Client: The target is a DUF985 domain-containing protein from Gammaproteobacteria, and the binder is a 71-residue minibinder.

Target sequence: MSLIEVKRLIEKLSLAPHPEGGYFSESYRSQETIQQQPDRFHGEHVYKTAIYYLLERNNISAFHRLKQDELWHYYVGSSVILHILDPTQGYKQRLLGCALTDERASYQVLVPQNVWFAAELKDKTQFSLVGCTTSPGFDFSDWELAKPDTLIDCFPQQAELIQRLVATAVA

Starting design: GMTYKEAKEILEEKLGKGPDGEIYYQYLYYVNEEFRKKFPNLKTPKKIVEYFEKNPEKIEEALEFVFELFK

A model of the two together, with the target as the first chain:
């Protein structure tokens, strides 16, 4: 049942494997570029981007950080656990999901700029479809994949969590 | 040898239809130091397409990096 739904979503939304994990497609990119942007941004940026993002089973979004705030929007499926490692506030979890069926879930979760975060399904037998939006729009110059050893140095109490949620492309 | 168009067809066959395959090379450029040394200046989709159209003999090696992402 959930496998058929995932295949239908991949086809309907033209999703492709995301290099960090899961499946994605960009649904919106502003045509206008920002004339004066905060100094932390390098290079030209548009006002906004949005993606569809799908996780199934053991798919993860591996630990990374963005120069933007990123807003996560729940659409359907299992709740998603967002693991946030904030240099000033420490580790916390946020739960993205249907607030009518999961009392701790929110339909939207903000991941603040410059915090490390990762994502995984609460129920790894299922899937989840979400949206992710950034303003300014996403550019790879804004994105940093976590190096496990460096991140563990900053958050030693979460070493096991970090080791579990790293990108598979890291050799 | 393989053309860039043929490489895109291989990616679509293995990974499914979706965003253009440039995203995988762009990702590798930003995260993989070995890839960055072998494939310099692949910061944007336009530069990626131009590079591989000019250097088609490099495509198979780049695909090997991409397939390693999904093993």
């Amino acid at each position: 049942m959930s496998l058929i739904e995932v295949k239908r979503l991949i086809e309907k939304l033209s999703l492709a494997p995301h290099p960090e994990g899961g499946y994605f497609s960009e649904s919106y990119r502003s045509q206008e570029t920002i004339q004066q942007q905060p100094d932390r941004f390098h290079g030209e940026h548009v006002y906004k981007t949005a993606i569809y993002y799908l996780l199934e089973r053991n798919n993860i979004s591996a630990f990374h950080r963005l120069k933007q705030d990123e807003l996560w929007h729940y659409y359907v499926g299992s709740s998603v656990i967002l693991h946030i490692l904030d240099p000033t506030q420490g580790y916390k979890q946020r739960l993205l999901g249907c607030a009518l069926t999961d009392e701790r879930a929110s339909y939207q979760v903000l991941v603040p700029q410059n915090v490390w975060f990762a994502a995984e399904l609460k129920d790894k037998t299922q899937f989840s479809l979400v949206g992710c939006t950034t303003s300014p729009g996403f550019d790879f110059s804004d994105w940093e994949l976590a190096k496990p050893d460096t991140l563990i140095d900053c958050f030693p109490q979460q070493a096991e969590l970090i080791q579990r949620l790293v990108a598979t492309a890291v050799a | 040898g393989m053309t860039y168009k043929e490489a895109k067809e291989i990616l679509e066959e293995k990974l499914g239809k979706g965003p253009d395959g440039e995203i995988y090379y762009q990702y590798l450029y930003y995260v993989n130091e070995e890839f960055r040394k072998k494939f310099p200046n692949l910061k944007t989709p336009k530069k990626i397409v131009e590079y591989f159209e000019k250097n088609p003999e490099k495509i198979e090696e780049a695909l090997e990096f991409v397939f390693e992402l999904f093993k």

How does the design sit on the target?

Consultant: Mostly through helix 2. Binder I23 lies against target F24 and F140, while binder Y24 hydrogen-bonds to the backbone of target P17 and rests on target P19. Binder Q26, Y27 and Y30 surround target F140, with Y27 also reaching target P19 and W143. Binder V31 meets target W143 and L145.

Outside that helix, binder L15 touches target P17, and binder F70 covers target P17 and P19. The binder's own P19, in a loop, leans on target A16 and F24. Every structure and outcome here is computed rather than measured.

Client: Each step is compared with the reference, the best design so far. What does P19A do in the binder?

Consultant: It is computed to be highly favorable and becomes the reference. Alanine gives up proline's packing against target A16 and F24 and only grazes A16, so the contacts do not explain the gain. Perhaps the loop settles better without proline's backbone constraint.

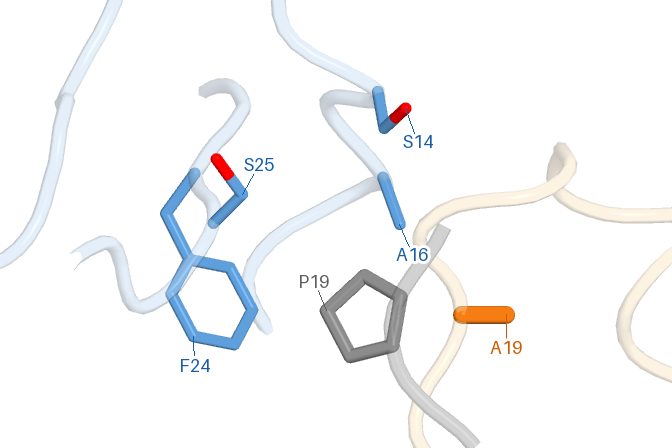
Binder P19A is shown near target A16 and F24, with the old side chain gray, the new one orange and target residues blue. The close-ups each come from a single predicted structure, whose polar contacts are dashed; the discussion ignores those that don't recur across predictions.

Client: What about I23T?

Consultant: The predicted effect is neutral, and the reference stands. The smaller threonine keeps target F140 but loses target F24, while binder Q26 gains a hydrogen bond to target D139. Those changes may offset each other.

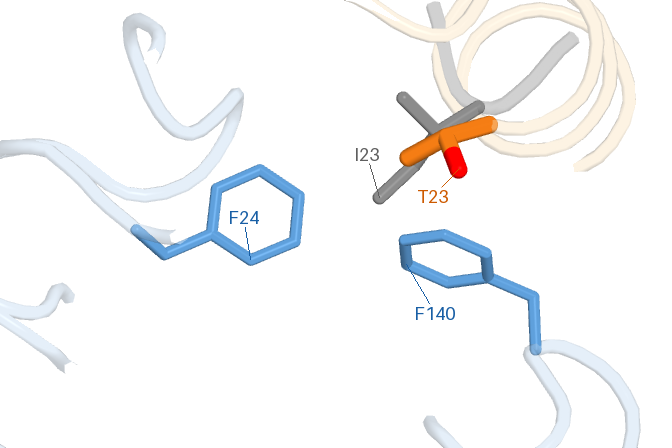
Binder I23T is shown beside target F24 and F140.

Client: And Y24M, Y30D and E68D together?

Consultant: They are predicted to destabilize the complex greatly and are dropped. No reliable binding pose emerges. Methionine cannot supply tyrosine's hydrogen bond to target P17, and aspartate puts a charge where a ring covered target F140 and S141. Binder E68, in helix 5, only brushed target V170, so the tyrosine losses are likelier causes, though neither is isolated.

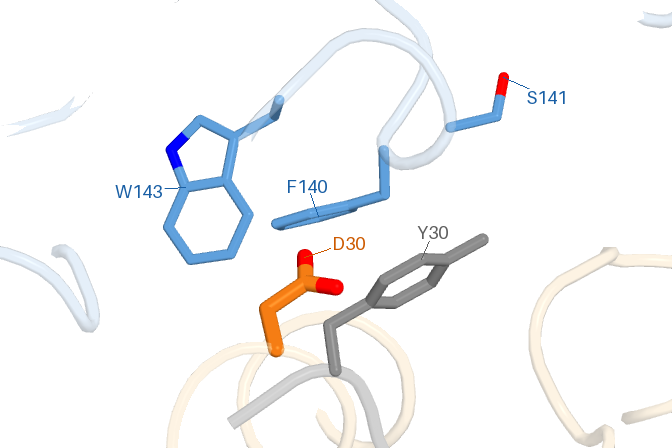
Binder Y30D is laid onto the earlier design's pose, near target F140, S141 and W143.

Client: How do G21A, I23T, Y25F and L42A fare?

Consultant: The modelled interaction gets stronger, and all four enter the reference. Binder positions 21 and 25 in helix 2 and 42 in a loop have no lasting target contact before or after. This time T23 keeps both target F24 and F140. Binder Q26 gains its hydrogen bond to target D139, binder Y27 reaches target E20, and binder V31 loses target L145. Alanine in place of glycine may steady the helix, but no single substitution can take the credit.

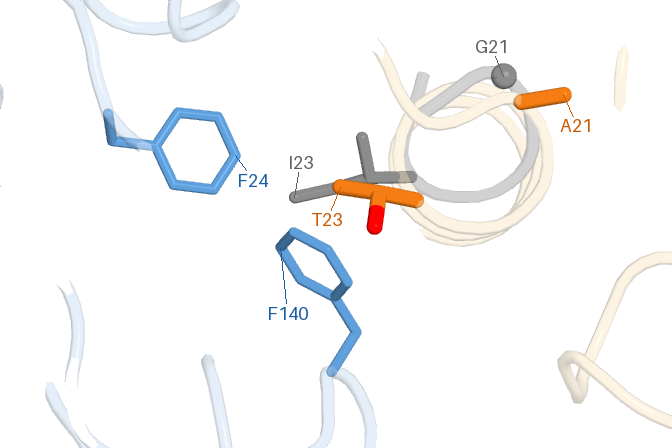
Binder I23T and G21A are shown with target F24 and F140.

Client: What comes of T23I, Y24F, N41G and F70L?

Consultant: This step is far inferior by the score and is discarded. The binder can no longer be placed with confidence. Y24F removes the hydroxyl that bonds to target P17, and F70L removes a ring lying across target P17, H18 and P19. Either could matter. T23I restores the starting residue, and binder N41 has no steady target contact to lose.

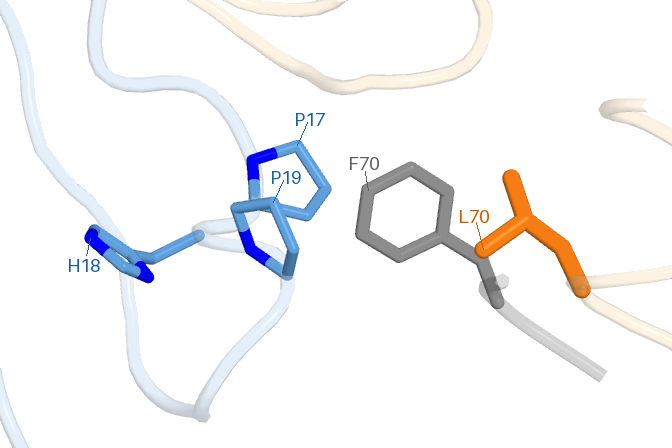
Binder F70L is overlaid on the earlier design's pose, beside target P17, H18 and P19.

Client: What happens with Y27A, L69A and F70L?

Consultant: The predicted effect is negative, so the reference holds. Binder A27 still touches target P19, F140 and W143, but loses tyrosine's packing and hydrogen bond with target E20. In helix 5, binder position 69 leaves target P19 and merely skims target A169, while binder L70 hardly reaches target P17. Binder V31 regains target L145, apparently too little to make up for three smaller side chains.

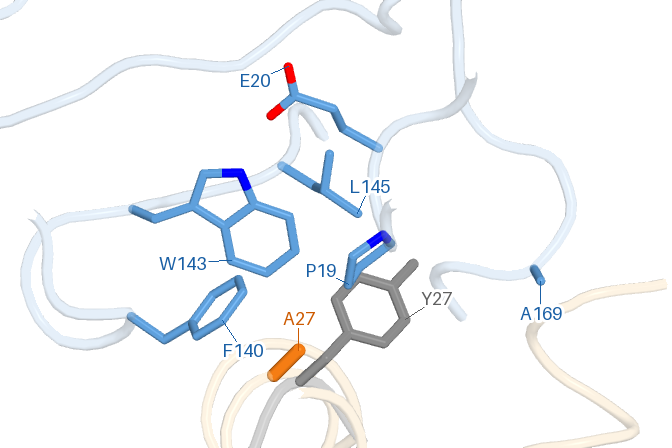
Binder Y27A is shown among target P19, E20, F140 and W143.

Client: And P45Y alone?

Consultant: It is computed to be unfavorable, and proline stays. Either residue at this helix 4 position only grazes target D139, although binder Y27 loses its packing against target E20. The local contacts offer no clear explanation.

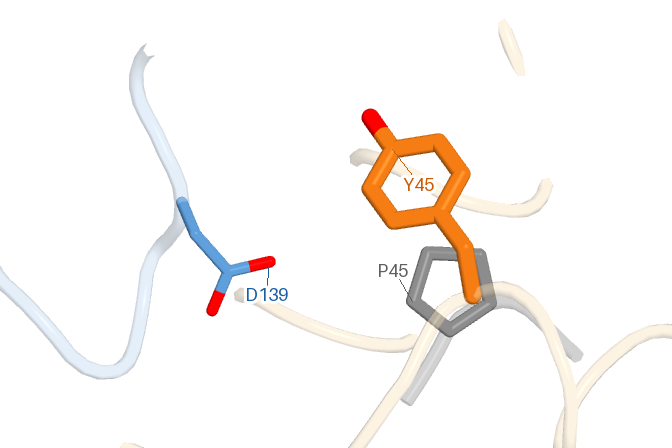
Binder P45Y is shown near target D139.

Client: How about G18N, T23I and V31Q?

Consultant: The modelled interaction gets much weaker, and none is kept. Binder N18 replaces glycine's backbone-to-backbone hydrogen bond with its own bond to the backbone of target S14, and packs there too. Binder I23 retains target F24 and F140. Binder Q31 stays against target W143 and adds hydrogen bonds to the backbones of target W143 and L145. These contacts do not explain the decline. Losing a flexible loop glycine or partly burying a polar amide might cost more than the new bonds return.

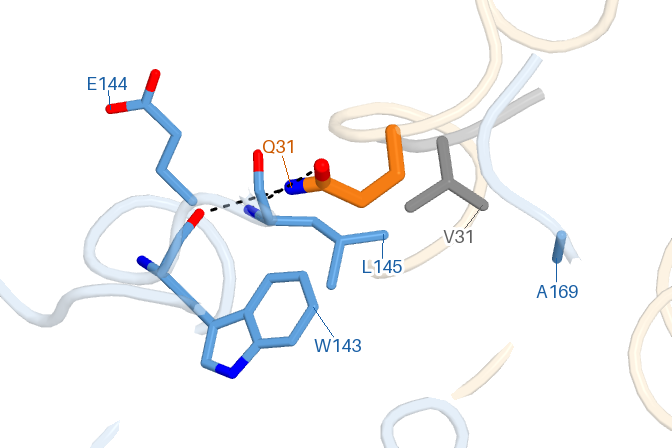
Binder V31Q is shown with target W143, E144, L145 and A169.

Client: What do L15G, Y27K, E33R and F70M do?

Consultant: Their predicted effect is strongly negative, and they are set aside. No dependable pose remains. Glycine removes the side chain touching target P17, lysine replaces the ring among target P19, E20, F140 and W143, and methionine replaces the ring over target P17, H18 and P19. Binder E33, in helix 3, has no regular target contact, so lost hydrophobic packing is the likelier cause.

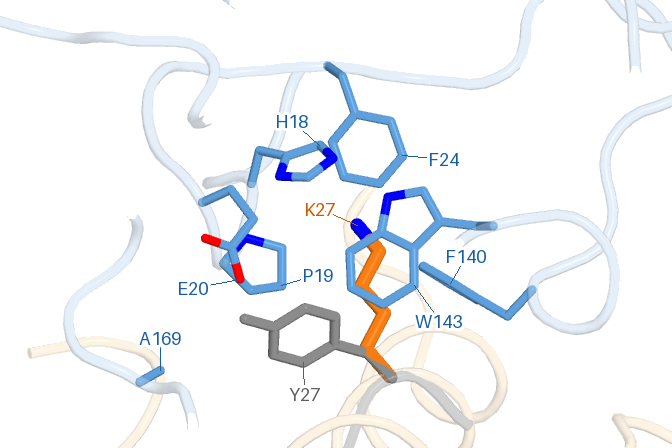
Binder Y27K is laid onto the earlier design's pose, among target P19, E20, F140 and W143.

Client: And L15K, Y24T, E33D and P45A?

Consultant: They are computed to be very unfavorable, leaving the reference unchanged. The binder again finds no convincing placement. Lysine brings charge to a nonpolar contact with target P17, and threonine is probably too short to reproduce tyrosine's bond to that residue's backbone. Binder positions 33 and 45 have little or no target contact, though indirect effects are possible.

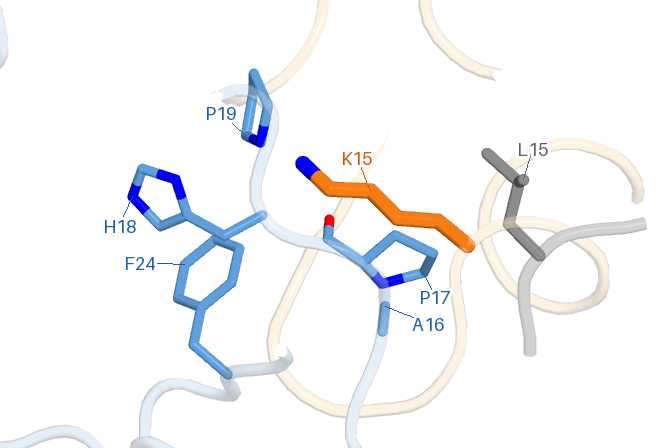
Binder L15K is overlaid on the earlier design's pose, near target A16, P17, H18 and P19.

Client: What does K17Y do?

Consultant: It is predicted to destabilize the complex severely, so lysine stays. Binder K17 only brushes target S14, yet with tyrosine the pose becomes uncertain. So faint a contact cannot account for that, and the bulky ring may instead disturb the binder's loop.

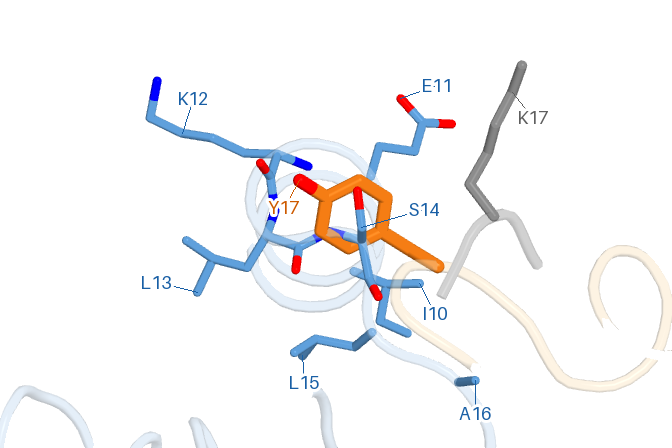
Binder K17Y is laid onto the earlier design's pose, beside target residues I10 through A16.

Client: How does Y30F compare?

Consultant: It is about level by the score, and the reference keeps tyrosine. Both rings rest against target F140 and S141, which suggests the hydroxyl adds little here.

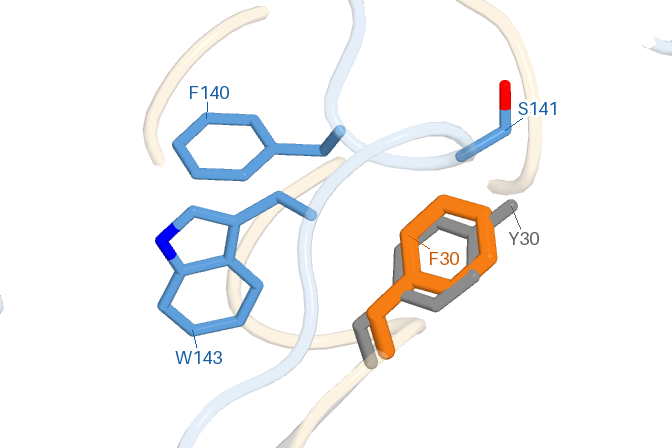
Binder Y30F is shown with target F140, S141 and W143.

Client: What about E12K, V31A and N41E?

Consultant: They are predicted to stabilize the complex, and all three join the reference. Binder A31 keeps valine's contact with target W143, and binder Y30 now reaches that tryptophan too, while binder Y27 loses its packing on target E20. Binder positions 12, in helix 1, and 41, in a loop, still make no steady target contact. Alanine may leave room for closer packing, but the charge changes could also contribute.

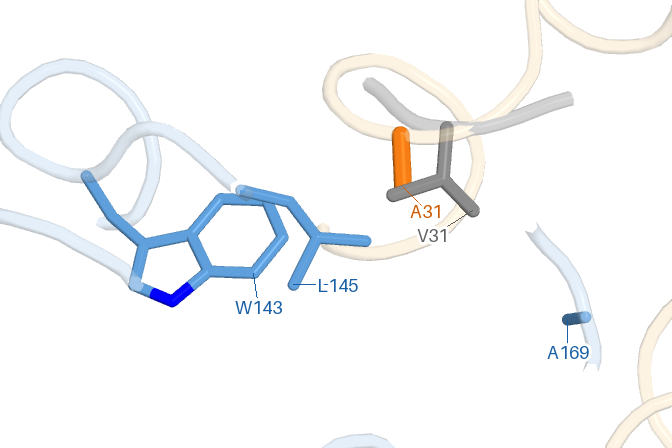
Binder V31A is shown near target W143, L145 and A169.

Client: What is the effect of L15M, G18M and Q26R?

Consultant: The variant is inferior by the score and is not adopted. Binder M15 keeps target P17, and binder M18 packs against target S14 and A16, which glycine only skimmed. Binder R26 turns the hydrogen bond with target D139 into a salt bridge while staying on target F140, and binder Y27 regains target E20. These richer contacts leave the decline unexplained, though ordering long, flexible side chains may carry a cost.

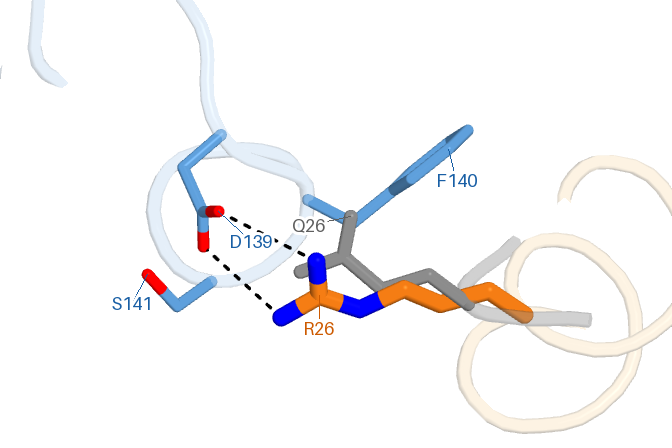
Binder Q26R is shown beside target D139, F140 and S141.

Client: And Q26F, Y30L and A31Q?

Consultant: The modelled interaction gets far weaker, so the reference stands. Binder F26 lies against target F140 and W143 but cannot hydrogen-bond to target D139. Binder L30 keeps target W143 and loses target F140 and S141, while binder Q31 trades target W143 for L145. The binder shifts: its Y27 leaves target F140, its T23 and P45 move onto that ring, and its G18 forms a backbone hydrogen bond with target S14. The rearranged contacts seem a poor replacement for the earlier aromatic cluster.

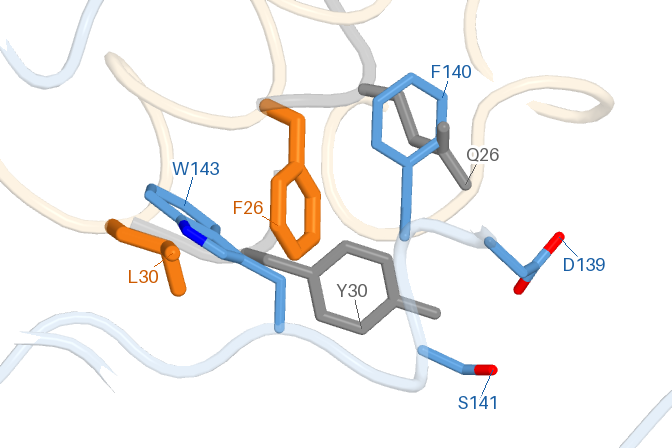
Binder Q26F and Y30L are shown with target D139, F140, S141 and W143.

Client: Which design is best overall?

Consultant: The one carrying E12K, P19A, G21A, I23T, Y25F, V31A, N41E and L42A. It is far superior to the start by the score, and its interface is predicted with confidence.

Final design: GMTYKEAKEILKEKLGKGADAETYFQYLYYANEEFRKKFPEAKTPKKIVEYFEKNPEKIEEALEFVFELFK

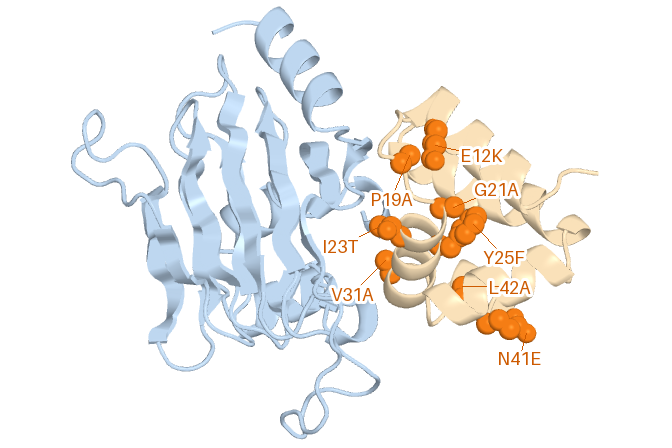
The final complex is shown with the target pale blue, the binder pale orange and side chains that differ from the start as orange spheres.

Client: What does this target want from a binder?

Consultant: The predictions favor covering two largely nonpolar patches. Around target P17 and P19, they favor leucine at binder position 15, phenylalanine at 70, and tyrosine at 24, whose hydroxyl can reach the target backbone. Around target F140 and W143, they favor tyrosine at binder position 27, tyrosine or phenylalanine at 30, a small nonpolar residue at 31, and glutamine at 26 to hydrogen-bond with target D139. Most of these preferences are inferred from grouped substitutions.

Single substitutions favor alanine over proline at binder position 19, accept isoleucine or threonine at 23, and disfavor tyrosine at 17 or 45. The predictions also go against combinations that strip out the interface rings, enlarge binder G18 or put glutamine at 31, even when new contacts appear.